The target is an oxidoreductase of the short-chain dehydrogenase/reductase (SDR) family from an Actinomycetes bacterium, and the sequence used may be just one domain of it.

Target sequence: MTTVIRQRPCNSLDDISRQLREAFLALRQAIATESPVVIVVSAPDLLGQDSLEGAALATGLVGLMRAATFEGSSKGWHVNVLAVNPEEEPAAEMIEIASQHGSLKGQILNLSSGQFGKIVP

Starting binder, a 75-residue minibinder: MLKYIVKSILYNVGKKYLPNIDKKSLWDLVREFEEEFNSILKDPKISSLSPEEFDKALKIIKDFLRKLKEKIKKN

Folding the sequences together gives this model.
């Protein structure tokens, strides 16, 4: 059973702390049950293209994934980030790949259509 | 290693707004909150950190962001 943690709209500092706390608790539960984790974040927020609050939340969620990956490298923990356009849900196939593929651990997969392709030819 | 979460926010968000605030002031703020974090959270493992201990890190993050927002508005 894959644990999916989704970034929600963020308009205040309290929203940042609330969502990071929820993500932390969900991640701990997933680790305890050996569940793969997929964290879905806003690609514009990761690039700092929108608000300070959104950027802080998205960056904090990536930091959470990297901390879990670093701690769990010898323990088989499976945590990845999918970066998507706002209001888009990643395809179920992408969640499956990010949760099950043994070569994808601790990665950020950018699924935003035009933005990533223009930056990385 | 909870340090990744705090450092990711402190450095990456600050860096993205660096053109909007004085570089020395930004780094002083980042250093201040990194030192506060290190003094409070000595074992930042996700698997062993209680929700109450994580809440302390969240307060540090919120305080940093509040001060960063004020510096951005002043510049």
């Amino acid at each position: 059973m894959t644990t999916v943690i989704r970034q929600r709209p963020c308009n205040s500092l309290d929203d940042i702390s609330r969502q990071l706390r929820e993500a932390f608790l969900a991640l701990r539960q997933a680790i305890a049950t050996e569940s793969p984790v997929v964290i879905v974040v806003s690609a514009p927020d990761l690039l700092g293209q929108d608000s300070l609050e959104g950027a802080a939340l998205a960056t904090g969620l990536v930091g959470l994934m990297r901390a879990a990956t670093f701690e769990g490298s010898s323990k088989g923990w499976h945590v990845n980030v999918l970066a998507v356009n706002p209001e888009e849900e990643p395809a179920a196939e992408m969640i499956e790949i990010a949760s099950q593929h043994g070569s994808l651990k601790g990665q950020i997969l950018n699924l935003s259509s035009g933005q990533f392709g223009k930056i990385v030819p | 290693m909870l340090k990744y979460i705090v450092k990711s926010i402190l450095y990456n968000v600050g860096k993205k707004y660096l053109p909007n605030i004085d570089k020395k002031s930004l780094w002083d703020l980042v250093r201040e909150f990194e030192e506060e974090f290190n003094s409070i959270l000595k074992d930042p493992k996700i698997s062993s950190l209680s929700p109450e201990e994580f809440d302390k890190a969240l307060k540090i993050i919120k305080d940093f962001l509040r001060k960063l927002k004020e510096k951005i508005k002043k510049n």

The site is mostly helical. It spans target residues Leu13 to Ile31 and Asp45 to Glu71, with nearby loop residues, and mixes nonpolar and charged side chains. All structures and effects on binding here come from a model's predictions, and none is measured. Every mutation is in the binder, and each design is compared with the parent sequence, the best one so far.

## Design 1

Problem: How do K16M in helix 1 and R66E in helix 3 affect the starting binder?

Solution: The design scores above it and becomes the parent sequence. Lys16 hydrogen-bonds to the backbone of target Leu46 and touches Gly48. Met16 gives up that bond but lies against target Leu46, Leu47, Gly48 and Ala55, a nonpolar patch that plausibly suits an uncharged chain. Glu66 meets target Leu13, which Arg66 only grazes. Either mutation could be responsible.

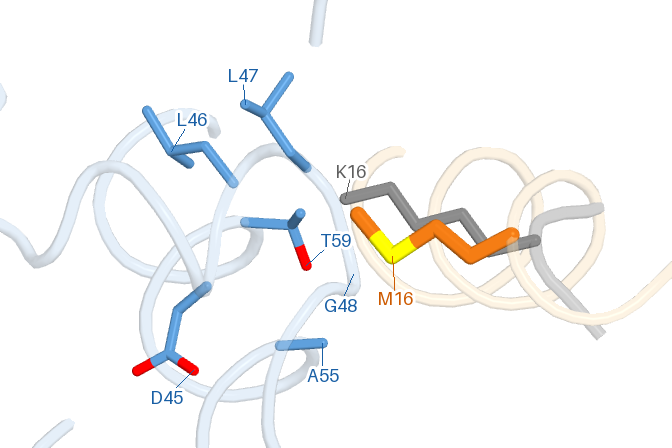
K16M with target Asp45, Leu46, Leu47, Gly48, Ala55 and Thr59, showing the old side chain in gray, the new in orange and the target in blue. Here and below, any dashes link polar atoms that lie close in one sampled model; a bond that most other predictions lack is treated as absent in the text.

## Design 2

Problem: What follows from M1I at the N-terminus and L58K in helix 3?

Solution: The pair scores far below the parent sequence. Ile1 touches target Ala67 just as Met1 does. Lys58 gains a salt bridge to target Asp14 but loses the leucine's contact with Leu20, and binder Asp55 loses its bridge to target Arg21. The new charge pair probably cannot replace that packing.

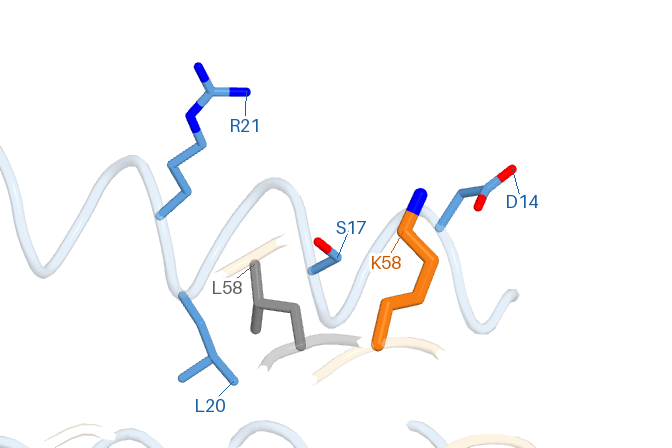
L58K with target Asp14, Ser17, Leu20 and Arg21.

## Design 3

Problem: How does helix 3 respond to F54L and L58P?

Solution: This design falls far below the parent sequence. Phe54 and Leu58 both reach target Leu20, and neither replacement does. Proline also lacks the amide hydrogen needed for helical hydrogen bonding, so distortion may add to the cost.

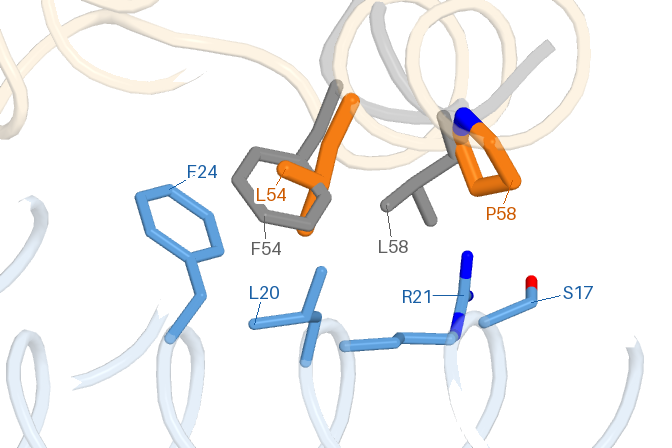
F54L and L58P with target Ser17, Leu20, Arg21 and Phe24.

## Design 4

Problem: What happens with I46V in the loop before helix 3 and K62H within that helix?

Solution: The result scores below the parent sequence. Ile46 nestles among target Phe24, Leu27, Ala67 and Ala68, and its backbone hydrogen-bonds to Glu71. Valine, one carbon smaller, holds no stable contact. His62 also replaces a salt bridge to target Asp14 with a hydrogen bond, so both changes may contribute.

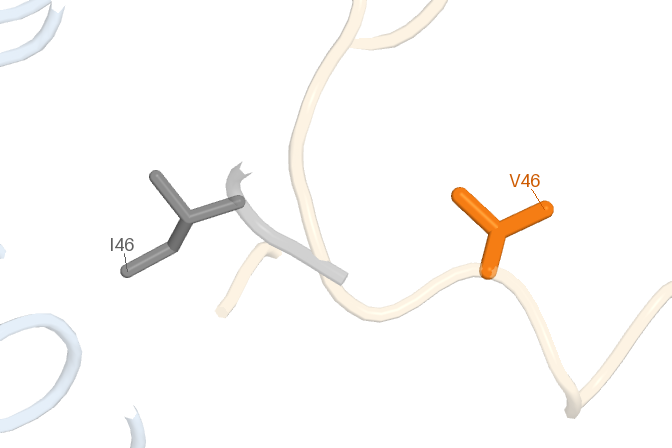
I46V, with the old binder overlaid on the new pose and no target residue near enough to draw.

## Design 5

Problem: Where do N12A and M16E, both in helix 1, leave the binder?

Solution: They leave it scoring below the parent sequence. Ala12 loses the asparagine's contacts with target Thr59 and Pro121. Glu16 only brushes target Gly48, probably because a carboxylate fits poorly on the nonpolar patch that methionine covers.

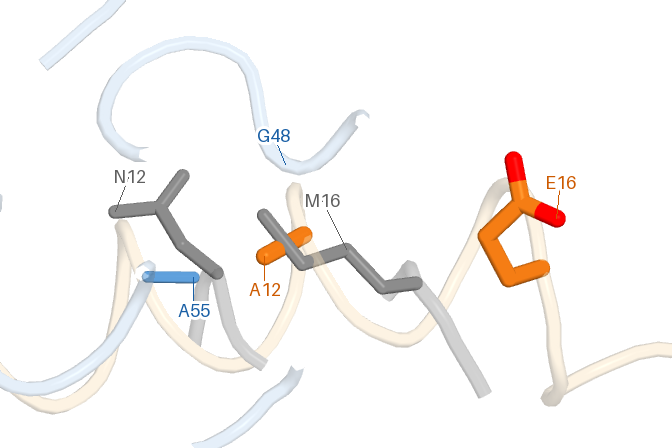
M16E and N12A with target Gly48 and Ala55, the old binder overlaid on the new pose.

## Design 6

Problem: How does the loop fare with K45H and I46N?

Solution: The design scores far below the parent sequence. Lys45 lies against target Glu71 and Ile46 fills the pocket by Phe24, whereas neither new residue keeps a lasting contact. Asparagine is close to isoleucine in size, but its polar amide is likely a poor match for that pocket.

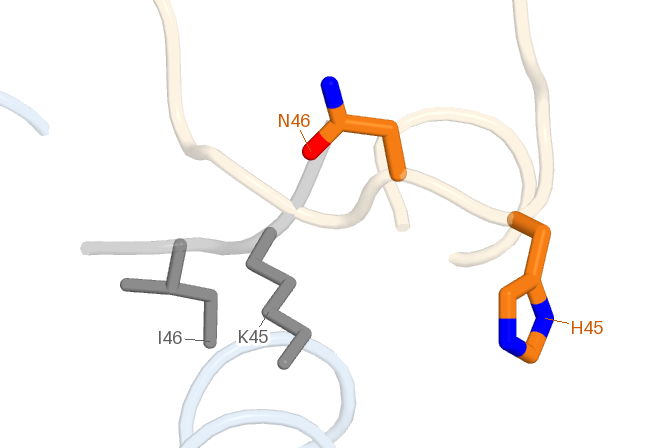
I46N and K45H, with the old binder overlaid on the new pose and no target residue within drawing range.

## Design 7

Problem: What is the effect of M1F with I46M?

Solution: Together they score below the parent sequence. Phe1 extends from target Ala67 to Phe24, Leu64 and Ala68. Met46 keeps the backbone bond to target Glu71 but shifts from Ala67 and Ala68 toward Arg28, Ile31 and Trp77. These broader contacts do not explain the drop, although Phe1 may be competing for the space that isoleucine fills.

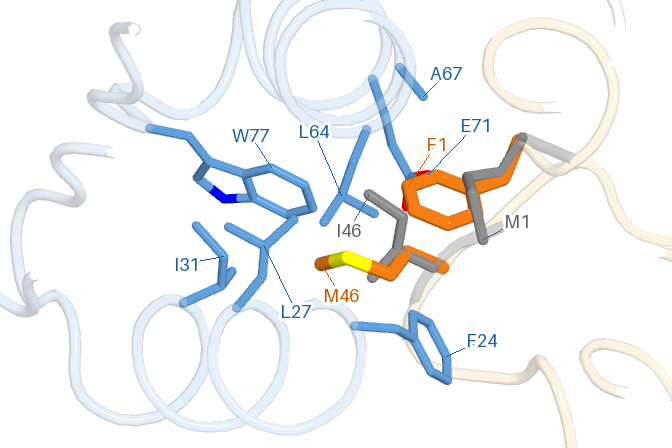
I46M and M1F with target Phe24, Leu27, Ile31, Leu64, Ala67, Glu71 and Trp77.

## Design 8

Problem: What comes of combining M1H with L65M in helix 3?

Solution: The design scores about level with the parent sequence, which stays in place. Position 1 moves from target Ala67 to Phe70. Met65 retains the leucine's contacts with target Leu13, Leu52 and Ala56 and adds Ile16, suggesting that either nonpolar chain can serve here.

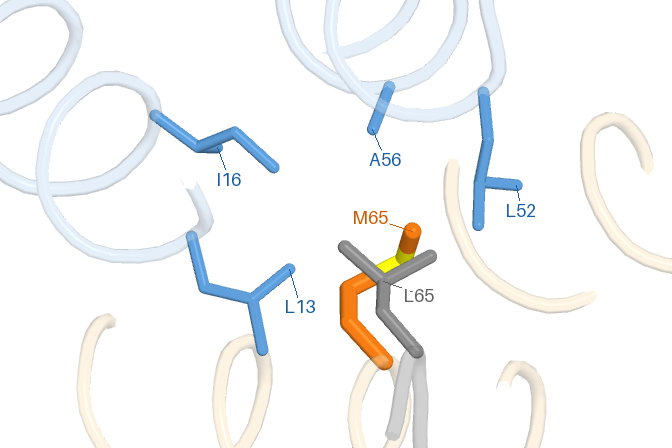
L65M with target Leu13, Ile16, Leu52 and Ala56.

## Design 9

Problem: How does M16E do when paired with I5S, also in helix 1?

Solution: It scores below the parent sequence. Ser5 touches target Gly63 but lacks the isoleucine's contacts with Gly60 and Leu64, while Glu16 keeps only target Gly48. Both mutations put polar groups on nonpolar surface, the likely cost.

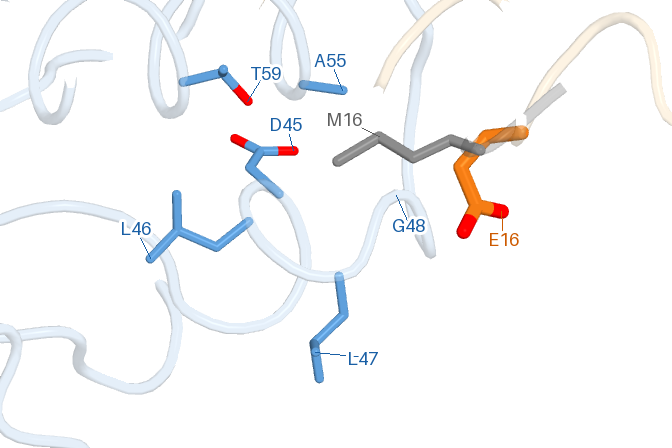
M16E with target Asp45, Leu46, Leu47, Gly48, Ala55 and Thr59.

## Design 10

Problem: What do M1K and the helix 1 mutation V13T do?

Solution: They score much the same as the parent sequence and are not kept. Lys1 meets target Phe70 in place of Ala67. Thr13 stays on target Ala56 and exchanges Ala55 for Leu52. Its valine-like shape may explain why the added hydroxyl is tolerated.

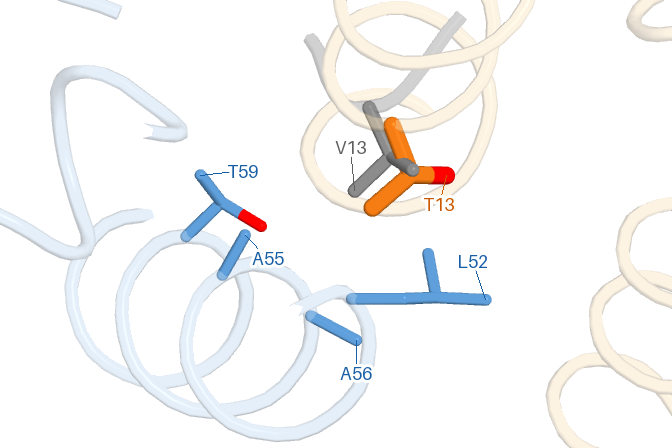
V13T with target Leu52, Ala55, Ala56 and Thr59.

## Design 11

Problem: How do Y4F in helix 1 and K62R in helix 3 compare with the parent sequence?

Solution: They score above it, and both are carried forward. Without the tyrosine hydroxyl, the ring at position 4 still covers target Ala67 and Phe70 and also meets Arg66. Like lysine, Arg62 touches target Leu13 and forms a salt bridge with Asp14. The contacts change too little to show which mutation helps.

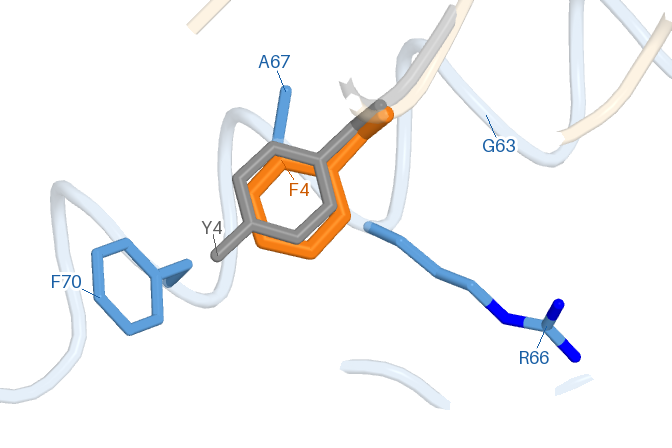
Y4F with target Gly63, Arg66, Ala67 and Phe70.

## Design 12

Problem: What results from I5V and I9V, a turn apart in helix 1?

Solution: This pair scores above the parent sequence and replaces it. Val5 keeps target Leu64, while Val9 keeps Ala56 and lets go of Gly60. Binder Phe54 now reaches target Leu64 too. The glycines and alanines make this target face flat, so shorter side chains may let the binder settle closer.

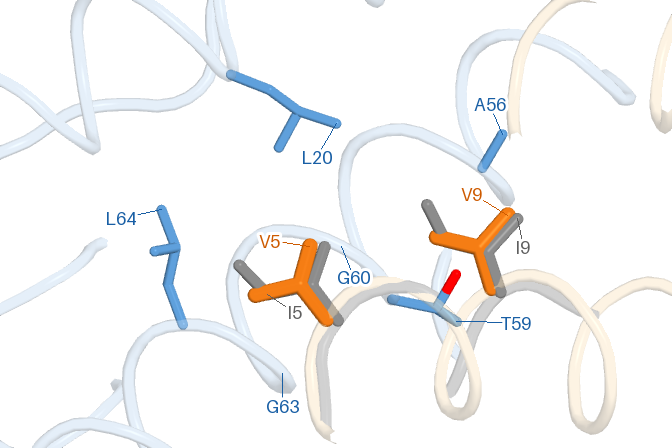
I9V and I5V with target Leu20, Ala56, Thr59, Gly60, Gly63 and Leu64.

## Design 13

Problem: How do the aromatic mutations L58Y and L68F fare in helix 3?

Solution: They score far below the parent sequence. Phe68 touches target Leu52 as leucine does. Tyr58 hydrogen-bonds to the backbone of target Leu13 and gains Ile16, but leaves Leu20 and Arg21. Lysine, proline and tyrosine at position 58 all lose target Leu20, which suggests that this contact matters, though none is tested alone.

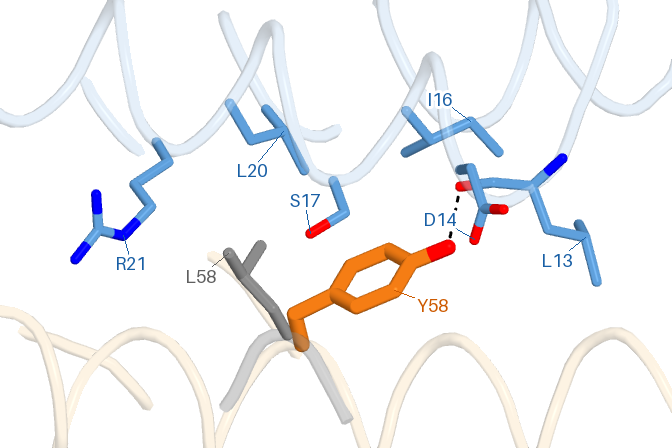
L58Y with target Leu13, Asp14, Ile16, Ser17, Leu20 and Arg21.

## Design 14

Problem: What happens when D55L and E66Q remove two negative charges from helix 3?

Solution: The design comes in below the parent sequence. Leu55 cannot form the aspartate's salt bridge with target Arg21 and hardly reaches that residue. Gln66 also drifts from target Leu13. The lost bridge is the more obvious suspect.

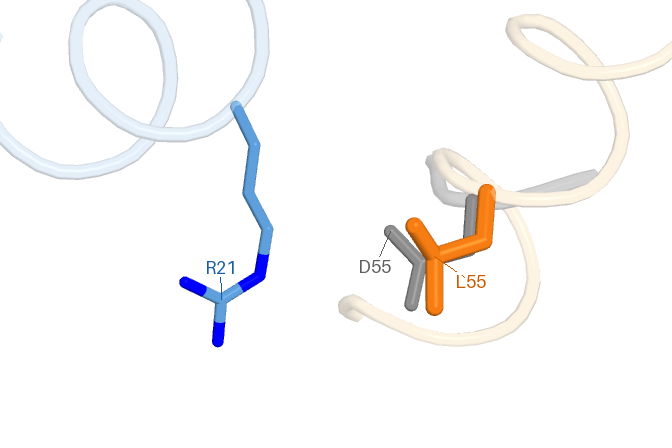
D55L with target Arg21.

## Design 15

Problem: What is the effect of the loop mutations L41G and K45P?

Solution: The design scores above the parent sequence and takes its place. Neither leucine nor glycine at position 41 has a stable target contact. Pro45 keeps the contact with target Glu71 and removes a positive charge near target Lys75. Less repulsion or a better loop shape could account for the gain.

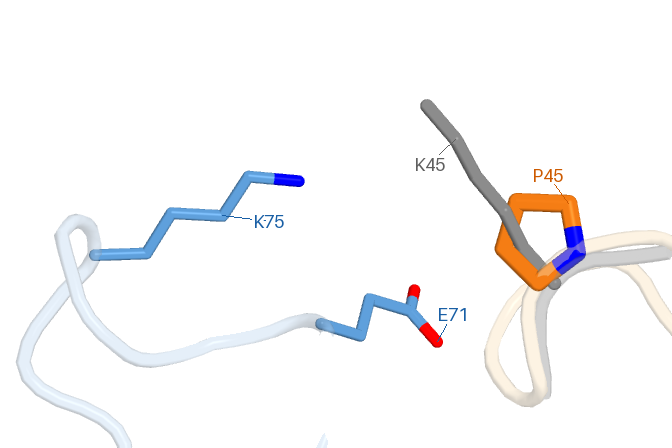
K45P with target Glu71 and Lys75.

## Design 16

Problem: How does helix 1 respond to V9Y and V13F?

Solution: The design scores far below the parent sequence. Both rings keep the valines' contacts and add target Thr59, and Tyr9 also touches Gly60 and hydrogen-bonds to the Ala56 backbone. However, binder Met16 loses target Leu46, and binder Ile46 loses target Phe24. Bulky rings on this flat face may push other parts of the interface out of position.

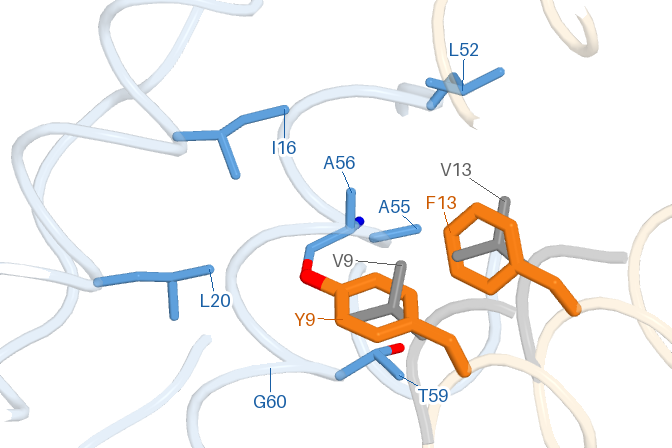
V9Y and V13F with target Ile16, Leu20, Leu52, Ala55, Ala56, Thr59 and Gly60.

## What the target wants

Design 15 is the best overall. It carries Y4F, I5V, I9V, K16M, L41G, K45P, K62R and R66E, and scores far above the start, with a confidently predicted interface.

Final sequence: MLKFVVKSVLYNVGKMYLPNIDKKSLWDLVREFEEEFNSIGKDPPISSLSPEEFDKALKIIRDFLEKLKEKIKKN

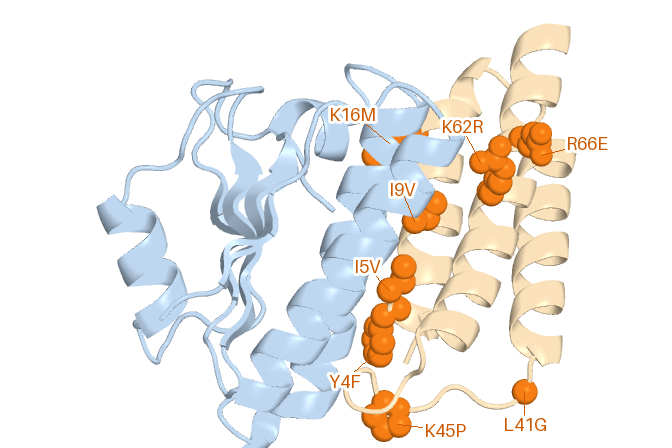
The final complex, with the target in pale blue, the binder in pale orange and side chains that differ from the start as orange spheres.

Because the mutations come in pairs, preferences at single positions are inferences. In helix 1, the predictions favor compact side chains such as valine at positions 5, 9 and 13, facing the target from Ala55 to Leu64. They also favor Phe4 against target Phe70 and Met16 against the patch around target Leu46.

In the loop, they favor Pro45 and Ile46, with the isoleucine lying between target Phe24 and Ala67 and its backbone bonded to Glu71. In helix 3, they favor Phe54 and Leu58 over target Leu20, alongside salt bridges from Asp55 to target Arg21 and from Arg62 to target Asp14. Position 65 appears to accept leucine or methionine, and position 1 seems fairly tolerant.

The modelled results argue against aromatic rings at positions 9 and 13, serine at 5, glutamate at 16, and replacing Ile46, Asp55 or Leu58. An extra contact or hydrogen bond does not appear to improve predicted binding when it disturbs the existing nonpolar fit.